# Designing a minibinder against a RidA family protein from Pseudomonadota

Target sequence, RidA family protein: MSAKPPLSPARVVGNLVFTSGQLARGADGAIVAGGIEAQAKQVMANLAEVLADNGCTPADVVKVTAWLTDASYGAAFNAAYREVFGEPYPARSTVVSGLLAPDALIEVEAIALKP
Starting minibinder, 76 residues: SERSRAYADAFAAIVELYQKIKKLPSDEEKERELIRFIEDARAGKDEALGFFYYQFAGESGIVALVLDTMLERLRQ

Folding the sequences together gives this model.
């Protein structure tokens, strides 16, 4: 049970930072309560944290991929997204998919170019 | 725009904070520095525009959530 999953929070290749997919985990490691609105905010916060650990701000992000468990979640995702990203926005793919973690409604990963 | 610059300055300040605190030798020192940053931001003492965004966007914004989540993780 104590084995770490076989993934890195991010990998750096040259000037490019590739993050793992971020889930809406709060400080205790559990998916936060509050549905898609709360989860989208937490996912974006967690993404910003991983980027910061690698010396990047959201402005350094060039590509975002997002998985939502339901198509109706797009508006809540975009609301949280706009708190983090501005013009010029990253290139983005957003798709509907099941997620492996129980209770997770959203997963987001990013590719950033280090300044 | 002023809003776009405020976002950029806020996240730049967070990056600098992360880079600083990760080098501190203990969780106690990391927590003290993070609390000082949050208090300075709320009091308007931080010269980085991160304080401006934090004060403008209020405590429900994602910038505040990043800082609150960081603090809670250190206390776990």
């Amino acid at each position: 049970m104590s084995a770490k999953p076989p993934l890195s929070p991010a990998r750096v290749v040259g000037n490019l930072v590739f993050t793992s997919g971020q889930l809406a985990r709060g400080a205790d490691g559990a998916i936060v309560a509050g549905g898609i609105e709360a989860q989208a905010k937490q996912v974006m916060a967690n993404l910003a944290e991983v980027l910061a650990d690698n010396g990047c701000t959201p402005a350094d992000v060039v590509k975002v991929t997002a998985w939502l468990t339901d198509a109706s979640y797009g508006a809540a995702f975009n609301a949280a997204y706009r708190e983090v990203f501005g013009e010029p926005y990253p290139a983005r793919s957003t798709v509907v998919s099941g997620l492996l973690a129980p209770d997770a409604l959203i997963e987001v990963e990013a590719i950033a170019l280090k300044p | 725009s002023e809003r776009s610059r405020a976002y950029a300055d806020a996240f730049a300040a967070i990056v600098e904070l992360y880079q600083k605190i990760k080098k501190l030798p203990s969780d106690e020192e990391k927590e003290r520095e993070l609390i000082r940053f949050i208090e300075d931001a709320r009091a308007g003492k931080d010269e980085a525009l991160g304080f401006f965004y934090y004060q403008f966007a209020g405590e429900s914004g994602i910038v505040a959530l990043v800082l609150d989540t960081m603090l809670e993780r250190l206390r776990q």

Every structure and every outcome below was computed, not measured, and none of the predicted effects on binding has been tested in the laboratory.

## Y18S, V66T and R73E

This candidate made three edits to the starting design: Y18S on the binder's first helix, and V66T and R73E on its fourth. It scored far below the starting design, which remained the best design so far. Y18 had hydrogen-bonded to the target's E49 and packed against E49 and A52. V66 had rested on A45, while R73 had formed a salt bridge with E49, hydrogen-bonded to N46 and the backbone of R25, and packed on A27. With the edits, the model no longer settled on a dependable placement for any of the three side chains. One likely contributor is charge, since R73E put a negative side chain where a positive one had paired with E49. The three effects cannot be separated.

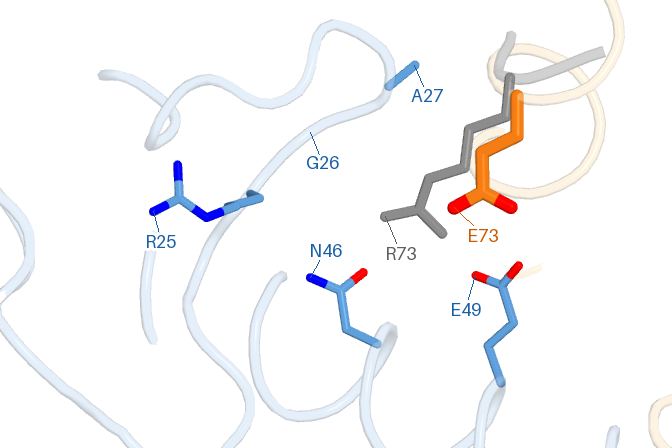
R73E, with the original arginine in gray, the new glutamate in orange and the target's R25, G26, A27, N46 and E49 in blue, the variant being laid onto the earlier design's pose. Here and below, any dashes link polar atoms that lie close in one sampled model; the discussion ignores those that don't recur across predictions.

## L65F

This candidate carried a single edit, L65F, on the fourth helix. The predicted effect was negative, and the edit was not kept. L65 had packed on the target's K41, Q42 and A45, and F65 touched the same three residues. The only contact lost was next door, where the binder's I62 no longer packed on A80. The contacts therefore explain little. A tentative inference is that the bulkier aromatic ring fitted this spot less comfortably than leucine.

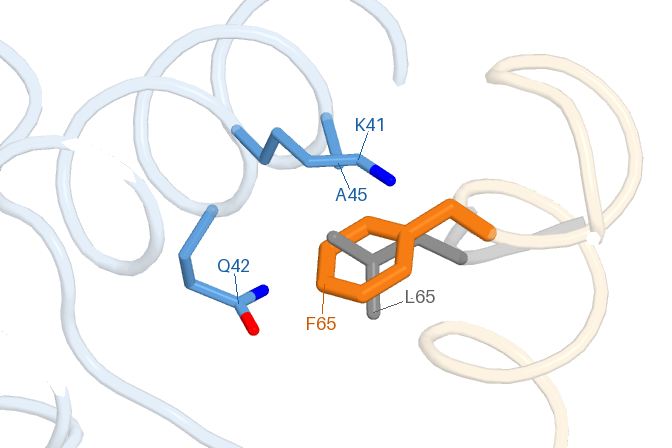
L65F beside the target's K41, Q42 and A45.

## F11L and V66I

Here F11L on the first helix was paired with V66I on the fourth. The calculation strongly disfavored the pair, placing it far below the best design so far, which was still the starting one. F11 had packed on the target's A48, T57, P58 and V84, a largely nonpolar patch, and V66 had packed on A45. Neither replacement was placed with confidence. Leucine is smaller than phenylalanine and lacks its aromatic ring, so poorer filling of that patch is a plausible reason, but the pairing leaves the share of each edit open.

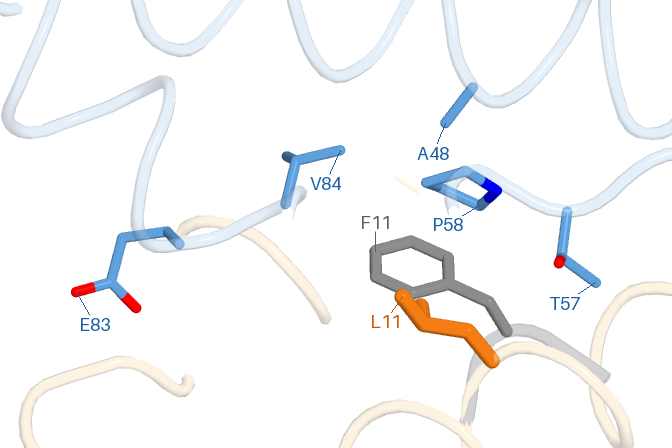
F11L near the target's A48, T57, P58, E83 and V84.

## Y18F, L65F and E72K

This candidate combined Y18F on the first helix with L65F and E72K on the fourth. It was predicted to weaken binding, and the best design so far did not change. F18 still packed on the target's E49 and A52 and added D53, but the hydrogen bond to E49 was gone, as expected once tyrosine's hydroxyl was removed. F65 kept the contacts of L65, and I62 again lost A80. Position 72 sat only at the fringe of A27 before and after. L65F had also scored lower by itself, so it may have contributed here, though the trio does not show how much.

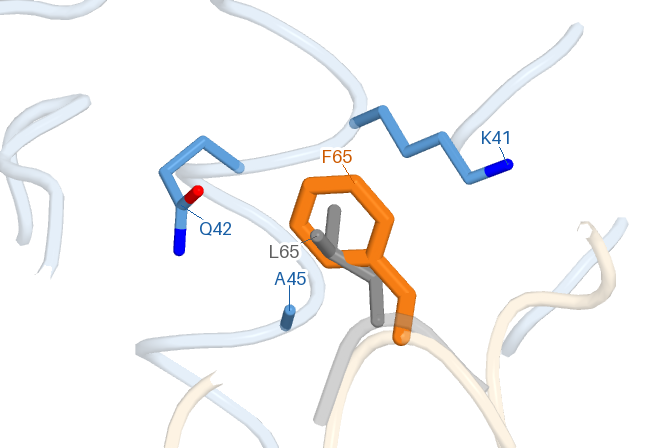
L65F, one of three edits in this candidate, beside the target's K41, Q42 and A45.

## S60P

S60P changed a loop residue just ahead of the fourth helix. The candidate scored level with the best design so far, and the edit was not carried forward. S60 had made only a glancing approach to the target's K41, and P60 made no lasting contact at all. Elsewhere, the binder's Q55 gained a hydrogen bond to E83. With so little contact at position 60 to begin with, a neutral result is unsurprising.

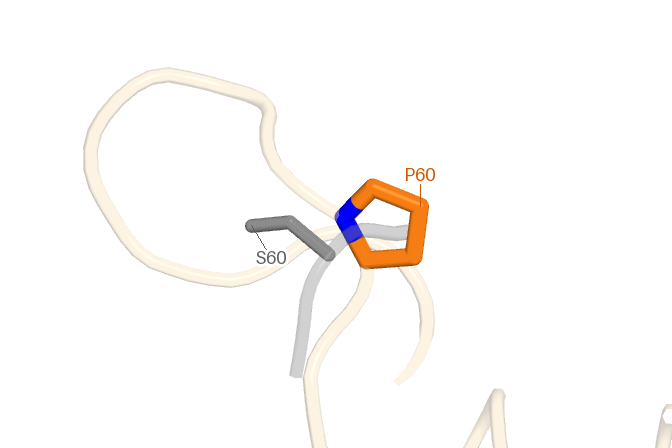
S60P in its loop, with no target residue close enough to be drawn.

## Y18K

The single edit Y18K returned to the first helix. This candidate scored above the best design so far and replaced it. Y18 had offered the target's E49 a hydrogen bond and had packed on E49 and A52. K18 kept that packing, extended it to D53, and formed salt bridges with both E49 and D53. The likely reason is charge: a positive side chain suits a spot near two acids. The gain came despite losses nearby, as V15 stopped packing on T57 and Q19 gave up its hydrogen bonds to the backbones of A52 and D53.

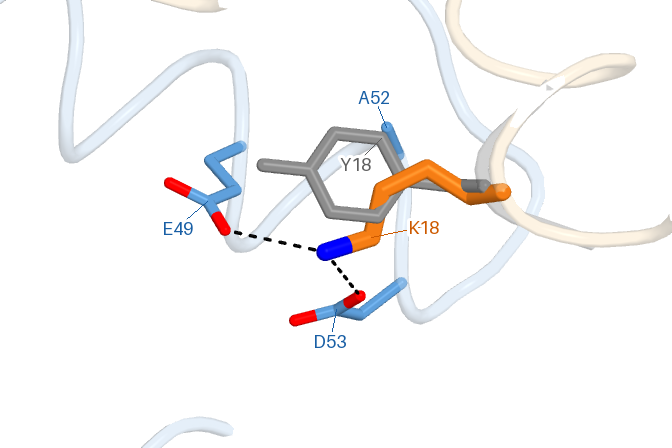
Y18K facing the target's E49, A52 and D53.

## Y7L and F11L

This candidate changed two residues of the first helix, Y7L and F11L, on the background carrying K18. It landed far below the best design so far and was set aside. Y7 had packed on the target's E83, whereas L7 packed on V84. F11 had covered A48, T57, P58 and V84, but L11 reached only T57 and P58. The binder's I62 also lost its packing on K41 and A80 and its backbone hydrogen bond to E83. New hydrogen bonds from R3 to the backbone of R82 and from S4 to the backbone of E87 did not make up for this. The reduced reach of leucine at position 11 is a reasonable suspect, but Y7L changed alongside it.

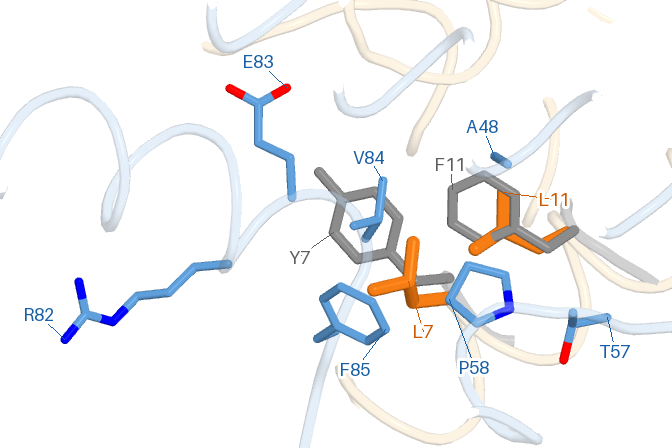
Y7L and F11L with the target's A48, T57, P58, R82, E83, V84 and F85.

## F37V

F37V fell on the second helix. The calculation saw no real difference, so F37 stayed. Neither side chain had a steady contact with the target, which fits an edit with little direct say in binding.

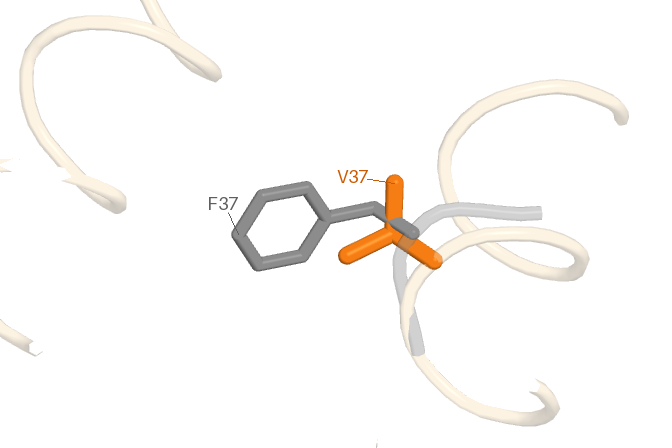
F37V on the second helix, with no target residue close enough to be drawn.

## I62R and V66L

Both edits, I62R and V66L, lay on the fourth helix. Together they were predicted to weaken binding severely, and neither was kept. I62 had packed on the target's K41, M44, A45, A80, E83 and V84, and its backbone had hydrogen-bonded to E83. R62 packed only on K41 and E83, lost that backbone bond, and brought its positive charge close to K41. L66 kept A45 and added E49, so its contacts do not point to harm. The likelier cause is the charged side chain at 62, on a mostly nonpolar patch beside a lysine, although the two edits were never separated.

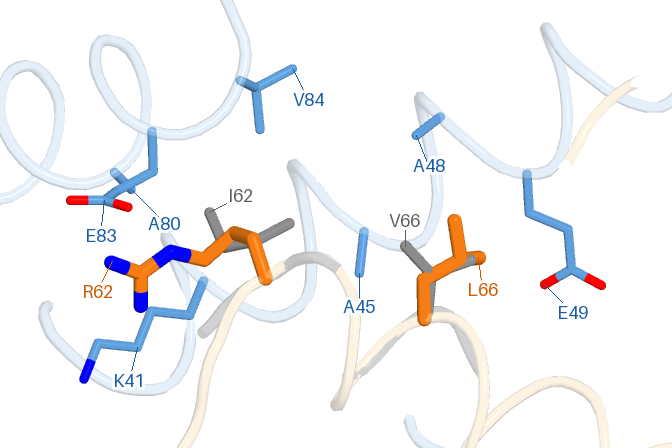
I62R and V66L with the target's K41, A45, A48, E49, A80, E83 and V84.

## L65I

L65I exchanged one branched aliphatic side chain for another on the fourth helix. The candidate came out about even with the best design so far, and L65 was retained. I65 still packed on the target's K41 and A45 but lost Q42. R73 also lost its packing on A27 and its hydrogen bond to N46. Similar size and polarity may explain why the exchange was tolerated.

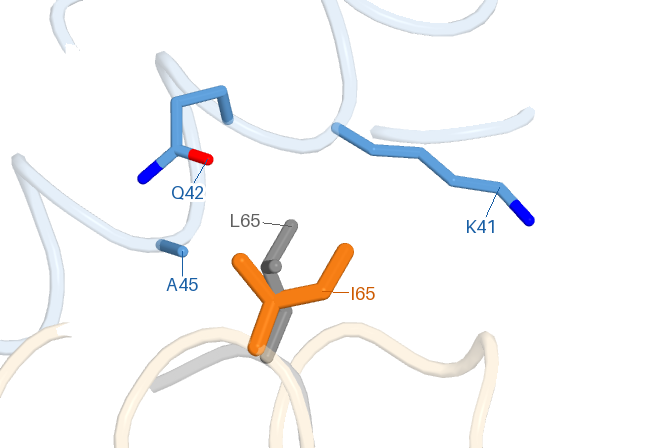
L65I beside the target's K41, Q42 and A45.

## F51K, I62V and L65I

This candidate joined F51K on the third helix to I62V and L65I on the fourth. It was favored by the calculation and became the best design so far, with all three edits carried forward. Position 51 had no steady contact with the target before or after. V62 kept K41, M44, A45, E83 and V84, along with the backbone hydrogen bond to E83, and lost only A80. I65 held all three contacts of L65. Around them, T69 began packing on A27, M70 lost E49, and R73 lost A27 and N46.

The contacts do not account for the gain. L65I had made no real difference by itself, so F51K, I62V or some combination was probably involved, and the credit cannot be assigned further.

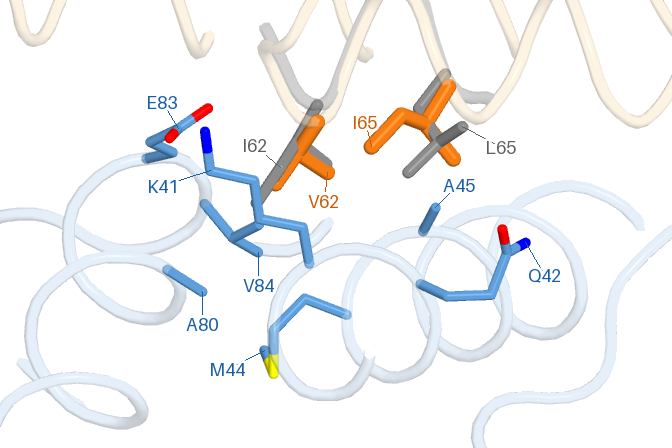
I62V and L65I with the target's K41, Q42, M44, A45, A80, E83 and V84.

## R73N

R73N changed a residue near the end of the fourth helix. It scored below the best design so far, so R73 stayed. R73 had held a salt bridge with the target's E49, while N73 came only loosely near A27 and E49. T69 also lost its packing on A27. Asparagine is polar but uncharged, so the loss of the charge pairing is the probable reason.

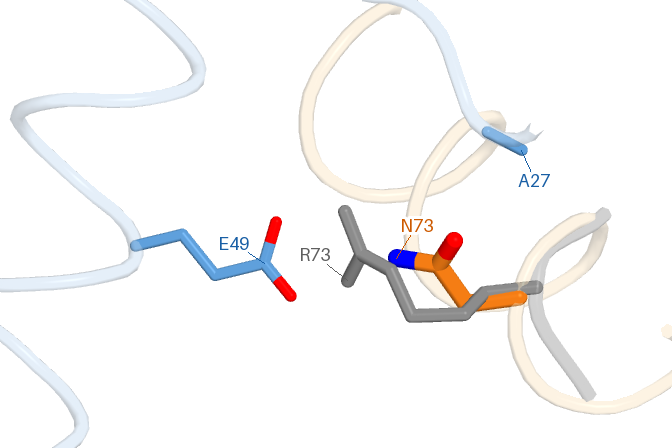
R73N near the target's A27 and E49.

## R3E

R3E reversed the charge of a residue near the start of the first helix. The predicted effect was negligible, and the edit was not adopted. Neither R3 nor E3 had a steady contact with the target in this background, so even a full charge reversal had little to act on.

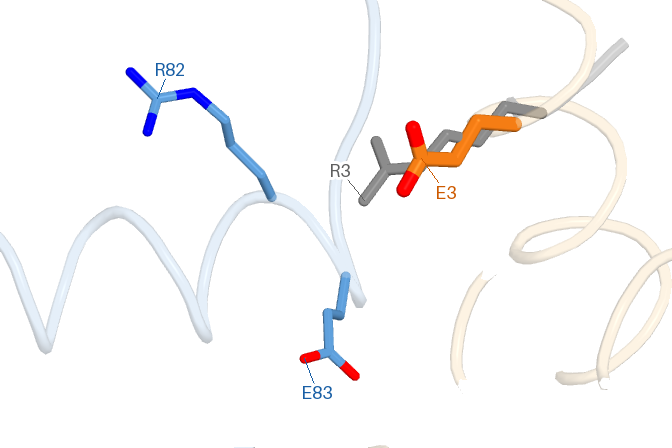
R3E in the neighborhood of the target's R82 and E83.

## R3Q

R3Q tried a neutral polar side chain at the same position. Again the score was essentially unchanged, and R3 remained. Q3 found no steady partner on the target either, which fits the flat result.

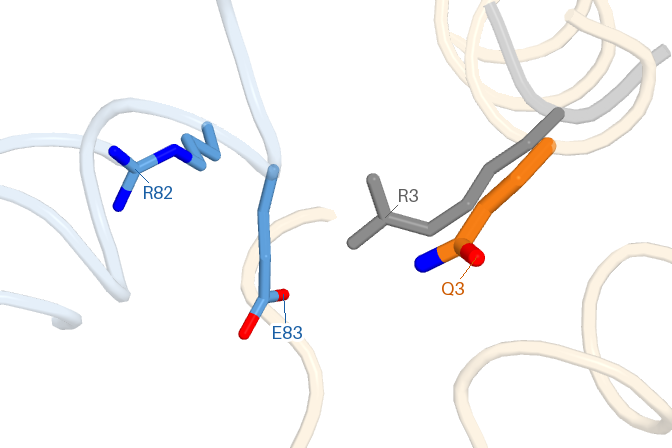
R3Q in the neighborhood of the target's R82 and E83.

## Y7I and V15A

This candidate made two edits on the first helix, Y7I and V15A. It was predicted to strengthen binding and became the best design so far, with both edits retained. Y7 had packed on the target's E83, and I7 packed on both E83 and V84. A15 kept A52 but lost G55. At the start of the helix, R3 now hydrogen-bonded to the backbone of R82, and S4 packed on G86 and hydrogen-bonded to the backbone of E87. K18 lost its packing on D53.

A compact nonpolar side chain at position 7 may suit V84, but the pair does not reveal which edit mattered. The R3 and S4 hydrogen bonds had also appeared with Y7L and F11L, which fared badly, so they are not enough by themselves.

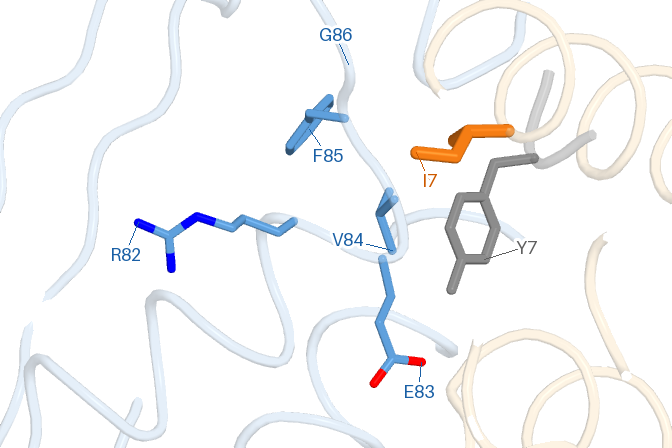
Y7I with the target's R82, E83, V84, F85 and G86.

## V66F

V66F placed an aromatic ring on the fourth helix. The candidate matched the best design so far without surpassing it, so V66 was kept. V66 had packed on the target's A45 and E49, and F66 packed on A48 and E49. Y53 gained a hydrogen bond to the backbone of E83, and V62 picked up packing on A80. These extra contacts brought no predicted benefit, and nothing in the modeled interface says why.

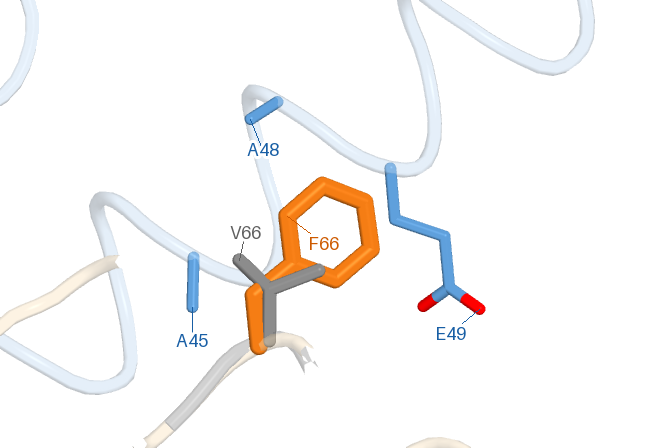
V66F with the target's A45, A48 and E49.

## The final design

The overall best was the design carrying Y7I, V15A, Y18K, F51K, I62V and L65I. It scored far above the starting design, and its interface was modeled with confidence.

Final minibinder: SERSRAIADAFAAIAELKQKIKKLPSDEEKERELIRFIEDARAGKDEALGKFYYQFAGESGVVAIVLDTMLERLRQ

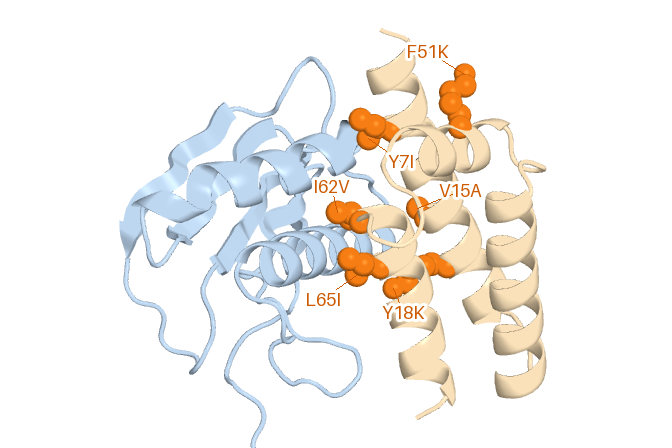
The whole final complex, with the target in pale blue, the binder in pale orange and the side chains that differ from the start shown as orange spheres.

## What this target wants from a binder

The predictions favor two binder helices, the first and the fourth, that combine nonpolar packing with well-placed positive charge.

Positive charge belongs opposite the target's E49 and D53. Lysine at 18 was the clearest single improvement, and arginine at 73 was worth keeping: asparagine scored lower, and glutamate appeared in a trio that did much worse.

Nonpolar side chains belong at 7, 11, 62 and 65. Phenylalanine at 11 covers A48, P58 and V84, and both candidates with leucine there fell far behind, though each carried a second edit. At 62, valine kept most of isoleucine's contacts in a successful trio, while arginine, beside K41, came with a steep drop in a pair. At 65, isoleucine scored about the same as leucine when tested alone, and phenylalanine was worse. At 7, isoleucine arrived in a successful pair and leucine in a poor one, so that preference is less certain.

Position 66 is harder to read. Phenylalanine was neutral there, and threonine, isoleucine and leucine were tried only within poor combinations. Positions 3, 37 and 60 gave neutral results, but R3 was tested before it gained its hydrogen bond to the backbone of R82, so it deserves another look in the final design.

The main things to avoid, as far as these predictions go, are negative charge near E49, positive charge beside K41 at position 62, and the assumption that more contacts mean a better score.